# Side-chain replacements in a minibinder against a PTS fructose IIA component

The target is the PTS system fructose subfamily IIA component from Sebaldella.

Target sequence: MKEIPVILISHGHYAKYALESAEMIIGKQENCEVISVTEDKDLDSVTKELEEVYKKLKNEKGAVILTDIRGGTPSNAAANLLVREDDILALSGYNMPLLLELFTNRDLEMEDLKEGLYEAFRESLVDLRAETAGLCEEEIEL

Starting binder sequence: SNKDVPLHMIRRARRKARALQAMVDALAGDPGSPAYKKHARLLRNVQRYIAKLIVIYQAHDEAERQ

Backbone model:
Amino acid sequence: MKEIPVILISHGHYAKYALESAEMIIGKQENCEVISVTEDKDLDSVTKELEEVYKKLKNEKGAVILTDIRGGTPSNAAANLLVREDDILALSGYNMPLLLELFTNRDLEMEDLKEGLYEAFRESLVDLRAETAGLCEEEIEL
Amino acid sequence: SNKDVPLHMIRRARRKARALQAMVDALAGDPGSPAYKKHARLLRNVQRYIAKLIVIYQAHDEAERQ
């Protein structure tokens, strides 16, 4: 049972700590690597690092690459790899709910995983005042 | 509590599973159709997901009792 490999990339250490936070909930993740783009790295070196990590981790299920924001070095490096590889799902933008969905569904086909990731992300930004009012109504009926 | 996160995920997933089960039942007259096959696959996916979340929930619950 092969799991889809995951690569998280961010400006600075955002990806590192996002992974650590997700692992507090869902446990240690294997076949998952983080690339921190620090001030000493440029696009060429990040692209090369990403290519080496992808080659090391990829399997028959492809790979998921998550970058923090569009237009930065993480996303540009991912875009460079996408030109040559057809088995990558690369998404720009991730948060805790998306990561939790990803790490509990790495055994799915990529198409089904992608649909779930979009759904989890779409539902993740919640106005707690509005949600609390709705939950109170449901709990009263219980 | 860390167990509350997987618990909320389980509740959400169970609502999704009920909706998917209803769709599978409605489409059962044509099980060869792409729509039936897709919803049946999604239902199995959610059921496996719920099983994994229950294990995660139980691990946190056990740790919190110790």

All structures and binding outcomes here are computed predictions, untested by experiment.

Step 1. The first replacement is L53→F in binder helix 2, where the leucine only grazes target T104. Predicted binding is reduced, so the starting design remains the baseline. F53 rests against target I26 and T104, and binder P6 gains contact with target I25. These added contacts do not explain the decline.

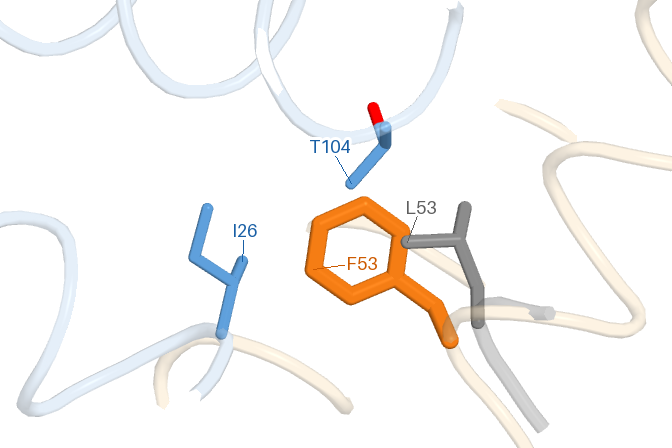
L53→F beside target I26 and T104, with the old side chain gray, the new one orange and target residues blue. The close-ups each come from a single predicted structure, whose polar contacts are dashed; the discussion ignores those that don't recur across predictions.

Step 2. Y49→N replaces a helix 2 tyrosine that hydrogen-bonds to target E101 and lies against T104 and N105. The modelled interface improves, and this design becomes the baseline. N49 hydrogen-bonds to both the side chain and backbone of target T104. Binder R12 gains a salt bridge to target E101 and contact with A120, while binder L42 meets target D112. Hydrogen bonding to T104 probably suits this polar site better than ring packing does.

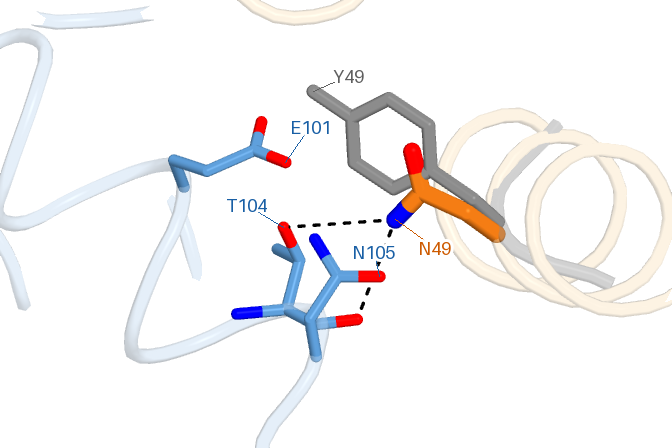
Y49→N with target E101, T104 and N105.

Step 3. L42→K puts a positive charge in helix 2, where leucine rests against target D112. Predicted binding is essentially unchanged, and L42 stays. K42 forms a salt bridge with target E115, but binder K38 loses its own, and binder K16 no longer packs against target E119. One lysine seems simply to take over from another.

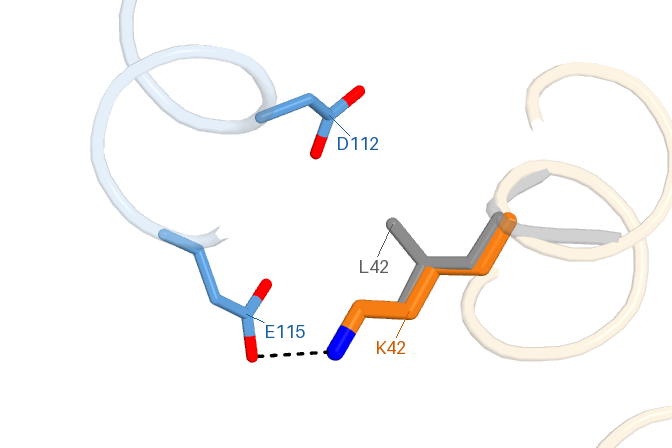
L42→K with target D112 and E115.

Step 4. N2→K, R15→Q, K38→E and N49→K come together. In helix 1, N2 and R15 brush target M24 and E138 respectively; in helix 2, K38 pairs with target E115 and N49 bonds to T104. The variant ranks far lower and is dropped. The binder shifts, E38 has no steady partner, and K49 pairs with target E101, which binder R12 releases. Repulsion between binder E38 and target E115 may contribute, as may the lost bonds to T104.

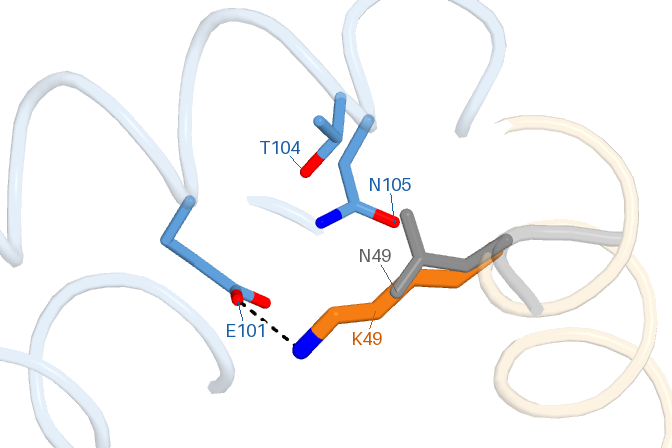
N49→K with target E101, T104 and N105.

Step 5. This step combines P6→A, R11→G, K16→E and R41→A. Binder P6 lies against target I25, R11 skims E138, and K16 and R41 form salt bridges with E119 and D112. Predicted affinity decreases sharply, and the baseline holds. No reliable bound arrangement emerges. Removing positive charges from an acidic interface is a plausible cause, and glycine may also weaken helix 1.

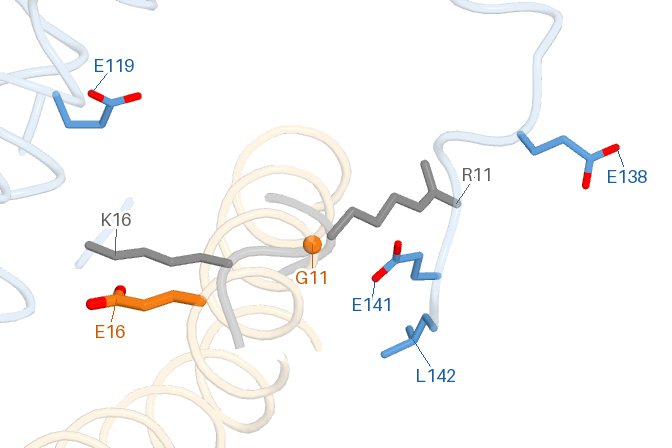
K16→E and R11→G with target E119, E138, E141 and L142.

Step 6. K38→R exchanges the lysine paired with target E115 for another basic residue. The design ranks about level with the baseline, which keeps K38. Arginine makes the same salt bridge, suggesting that either side chain serves.

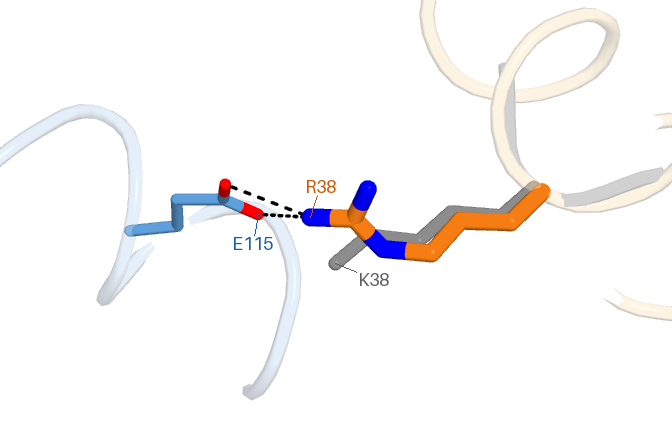
K38→R with target E115.

Step 7. R11→Q removes a helix 1 charge that only just reaches target E138. Predicted binding is about the same, and the replacement is not kept. Q11 has no lasting target contact, so the arginine probably contributed little.

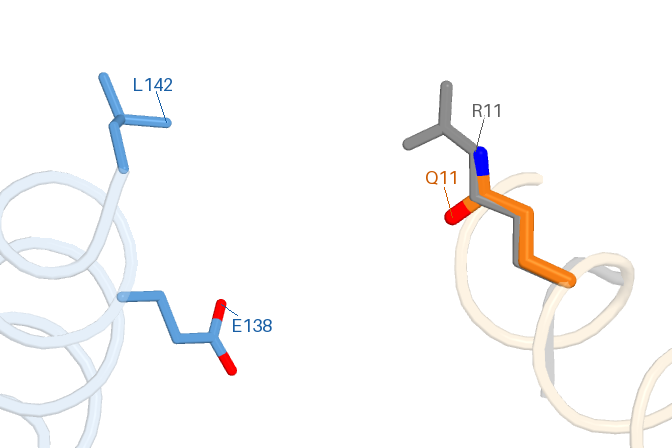
R11→Q with target E138 and L142.

Step 8. N2→P alters the start of helix 1, where asparagine lightly touches target M24. The modelled interface is neither better nor worse, and N2 stays. P2 makes no steady contact. Proline is often tolerated at the beginning of a helix, and there is little contact here to lose.

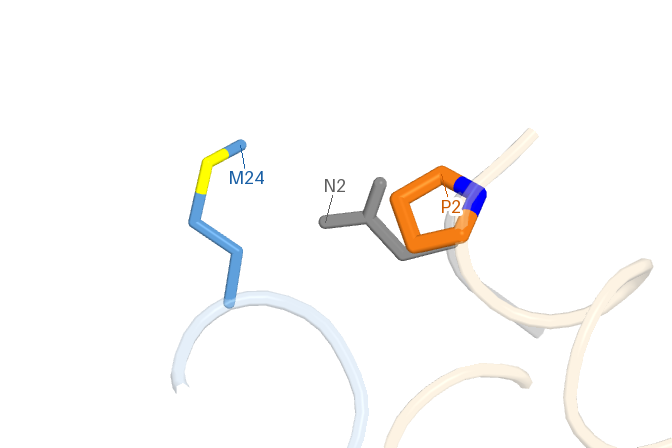
N2→P with target M24.

Step 9. The replacements are N2→F, M9→E, K38→I and R41→M. Binder N2 grazes target M24, M9 sits against L100, and K38 and R41 pair with E115 and D112. The variant scores far below the baseline and is discarded. Its placement on the target is uncertain. Putting a charge beside hydrophobic L100 and removing the salt bridges could each be costly.

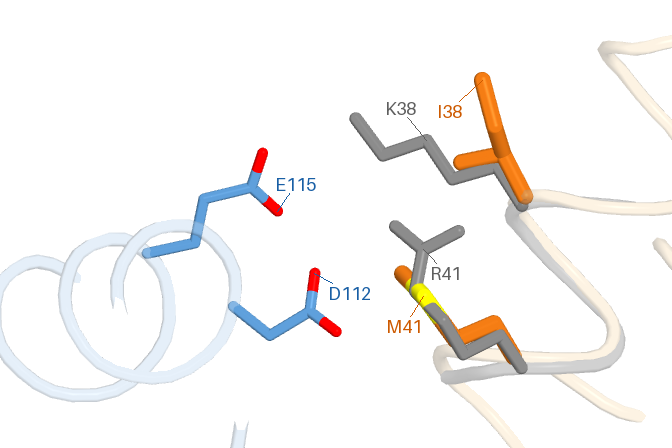
R41→M and K38→I, laid onto the baseline pose, with target D112 and E115.

Step 10. R11→D reverses the charge of the arginine that skims target E138. Predicted affinity holds about steady, and the baseline is retained. Like glutamine in step 7, aspartate makes no persistent contact. Position 11 appears too peripheral for its charge to matter.

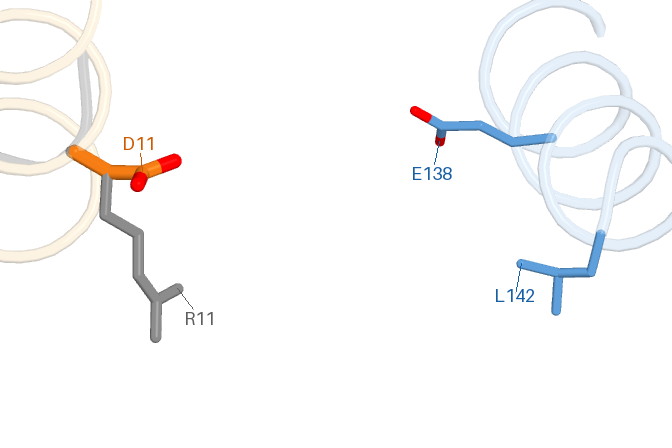
R11→D with target E138 and L142.

Step 11. P6→V, Q21→R, K38→R and N49→R are made together. Binder P6 contacts target I25, Q21 in helix 1 has no steady partner, K38 pairs with E115, and N49 bonds to T104. The design ranks about the same and is not adopted. R49 pairs with target E101 while bonding to and resting on T104. R38 keeps the E115 bridge, V6 only brushes I25, and R21 stays free. Binder N2 gains a hydrogen bond to the backbone of target M24, but binder R12, K16 and L42 lose packing contacts. Gains and losses may cancel.

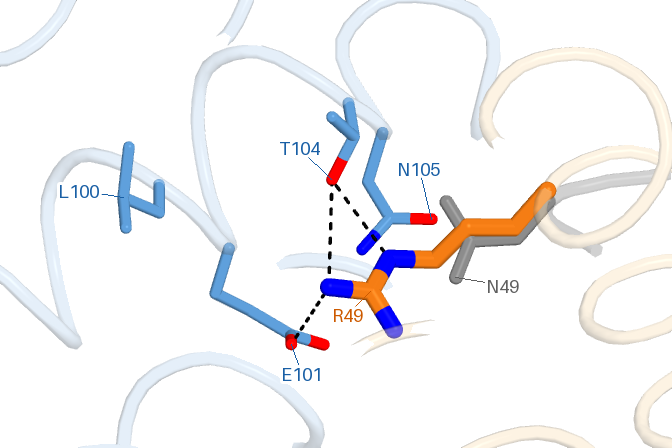
N49→R with target L100, E101, T104 and N105.

Step 12. Next come R12→H, N45→Y, R48→I and K52→L. Binder R12 bridges target E101, E119 and E123 and touches A120. In helix 2, N45 bonds to target D112 and lies against L108, while R48 and K52 pair with D107, K52 also bonding to the T104 backbone. Predicted binding is greatly reduced, leaving the baseline in place. The model cannot position the binder with confidence, probably because both helices lose partners for the target's acidic side chains.

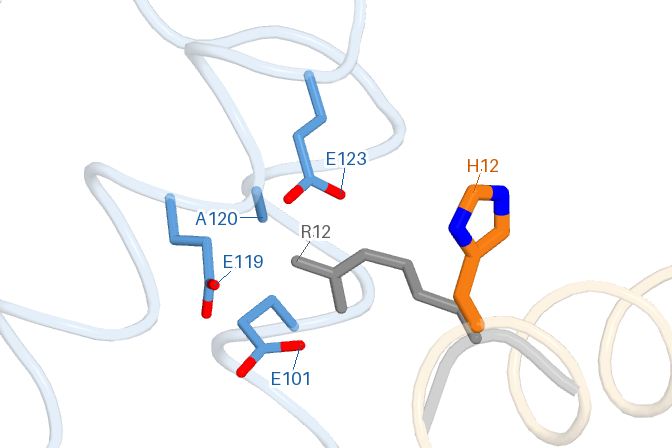
R12→H, laid onto the baseline pose, with target E101, E119, A120 and E123.

Step 13. This variant carries V5→A, R41→F, L42→Q and R48→F. Binder V5 rests on target I25, L42 lies against D112, and R41 and R48 pair with D112 and D107. The modelled interface deteriorates severely, and none is kept. No dependable pose is found. Phenylalanine cannot replace arginine's charge, and alanine offers I25 less surface, but their effects cannot be separated.

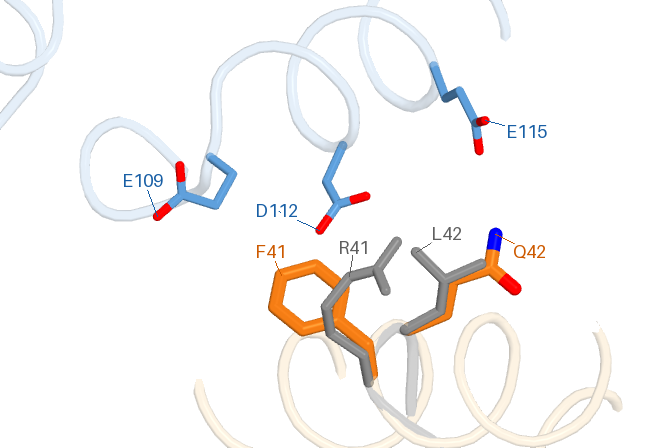
R41→F and L42→Q, laid onto the baseline pose, with target E109, D112 and E115.

Step 14. V5→S alone changes the helix 1 valine that rests on target I25. The design ranks far lower, so V5 stays. Serine still touches I25, but binder R12 loses contact with target A120, and binder N49 loses its bond to the T104 backbone. A small polar residue probably covers I25 poorly, loosening the fit farther along the interface.

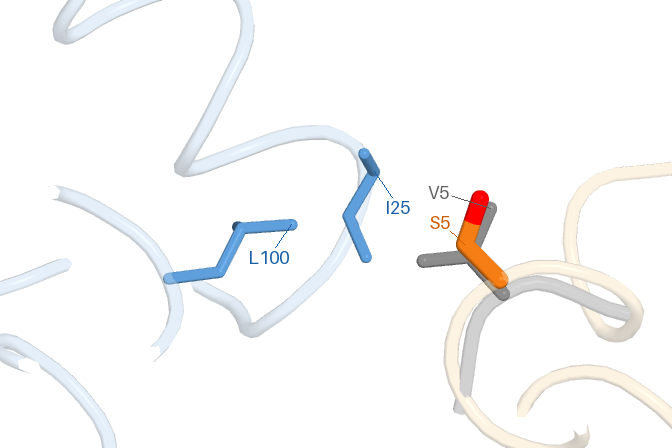
V5→S with target I25 and L100.

Step 15. M9→I, K16→M, R41→Q and L53→I are combined. Binder M9 and L53 lie against target L100 and T104, while K16 and R41 pair with E119 and D112. Predicted affinity falls steeply, and the baseline stands. The bound position is again unresolved. The lost charges are likely contributors, though the branched isoleucines may also fit poorly.

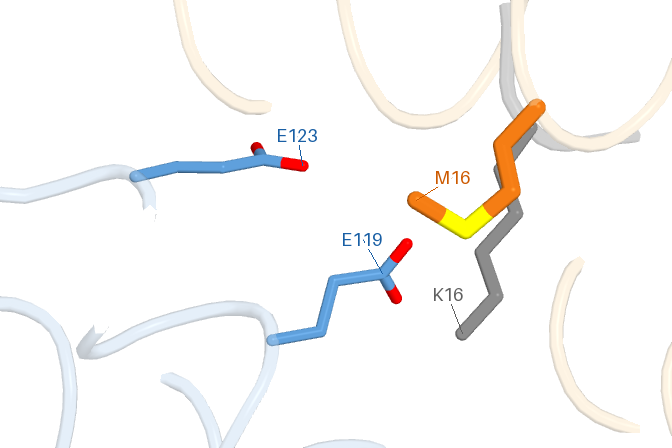
K16→M, laid onto the baseline pose, with target E119 and E123.

Step 16. P6→V, K38→Y, L42→K and N49→Q enter together. Binder P6 contacts target I25, K38 pairs with E115, L42 rests on D112, and N49 bonds to T104. Predicted binding is improved, and all are carried into a new baseline. Y38 lies against and hydrogen-bonds to target E115, while K42 bridges E115 and E119. Q49 bonds to target E101 and T104 and touches N105. V6 only grazes I25, binder N2 bonds to the target M24 backbone, and binder R12, K16 and L53 lose some packing. Since L42→K alone was neutral, tyrosine may complement K42 where K38 competed with it, but no single replacement can be credited.

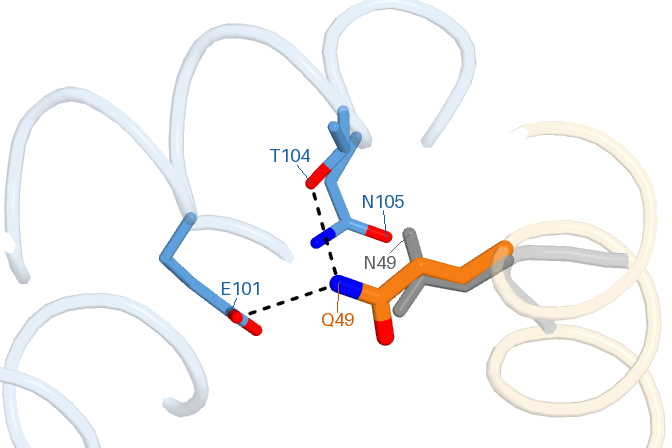
N49→Q with target E101, T104 and N105.

Step 17. The replacements are R11→Y, R12→L, K16→F and R41→Y. Binder R11 has no steady contact, R12 pairs with target E101 and E123, K16 with E119, and R41 with D112. The variant scores far below the baseline and is set aside. The binder shifts, L12 and F16 make no lasting contacts, and binder N45 loses its bond to target D112. Y41 bonds to and rests on D112, and Y11 touches target E138, but these contacts apparently cannot make up for the salt bridges.

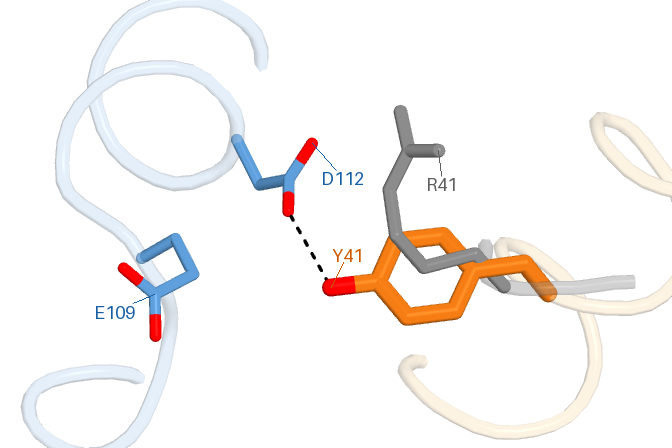
R41→Y with target E109 and D112.

The best design comes from step 16. It differs from the start by P6→V, K38→Y, L42→K and Y49→Q, ranks far higher, and has a confidently predicted interface.

Final binder sequence: SNKDVVLHMIRRARRKARALQAMVDALAGDPGSPAYKYHARKLRNVQRQIAKLIVIYQAHDEAERQ

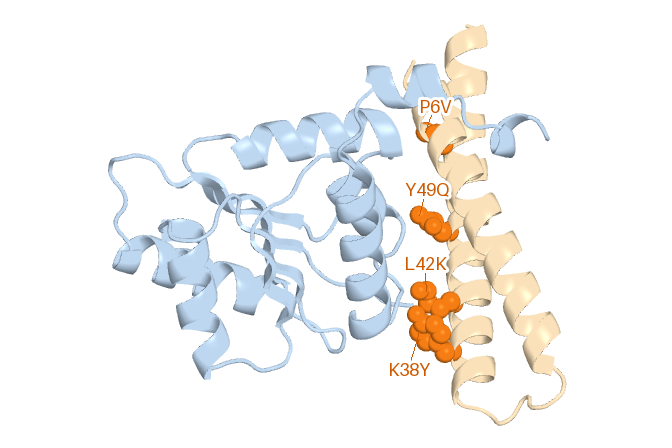
The final complex, with the target pale blue, the binder pale orange and side chains that differ from the start as orange spheres.

The predictions favor a binder that covers the target's hydrophobic patch and meets its acidic surface with positive charge. On the patch, binder V5 rests on target I25, M9 on L100 and I56 on I26, with H60 bonding to the I25 backbone. The evidence for a hydrophobic side chain is clearest at position 5.

On the acidic surface, binder R12 pairs with target E101 and E123, K16 with E119, R41 with D112, and R48 and K52 with D107, while N45 adds a hydrogen bond to D112. Every variant that removed any of these charges ranked far lower, although none removed one in isolation. The best combination also places binder Y38 and K42 at target E115, and a polar side chain at position 49 that hydrogen-bonds to target T104.

Binder positions 2 and 11 tolerate the single replacements tried. The predictions argue against serine at 5, phenylalanine at 53, and sets of replacements that trade the interface's basic residues for neutral or acidic ones.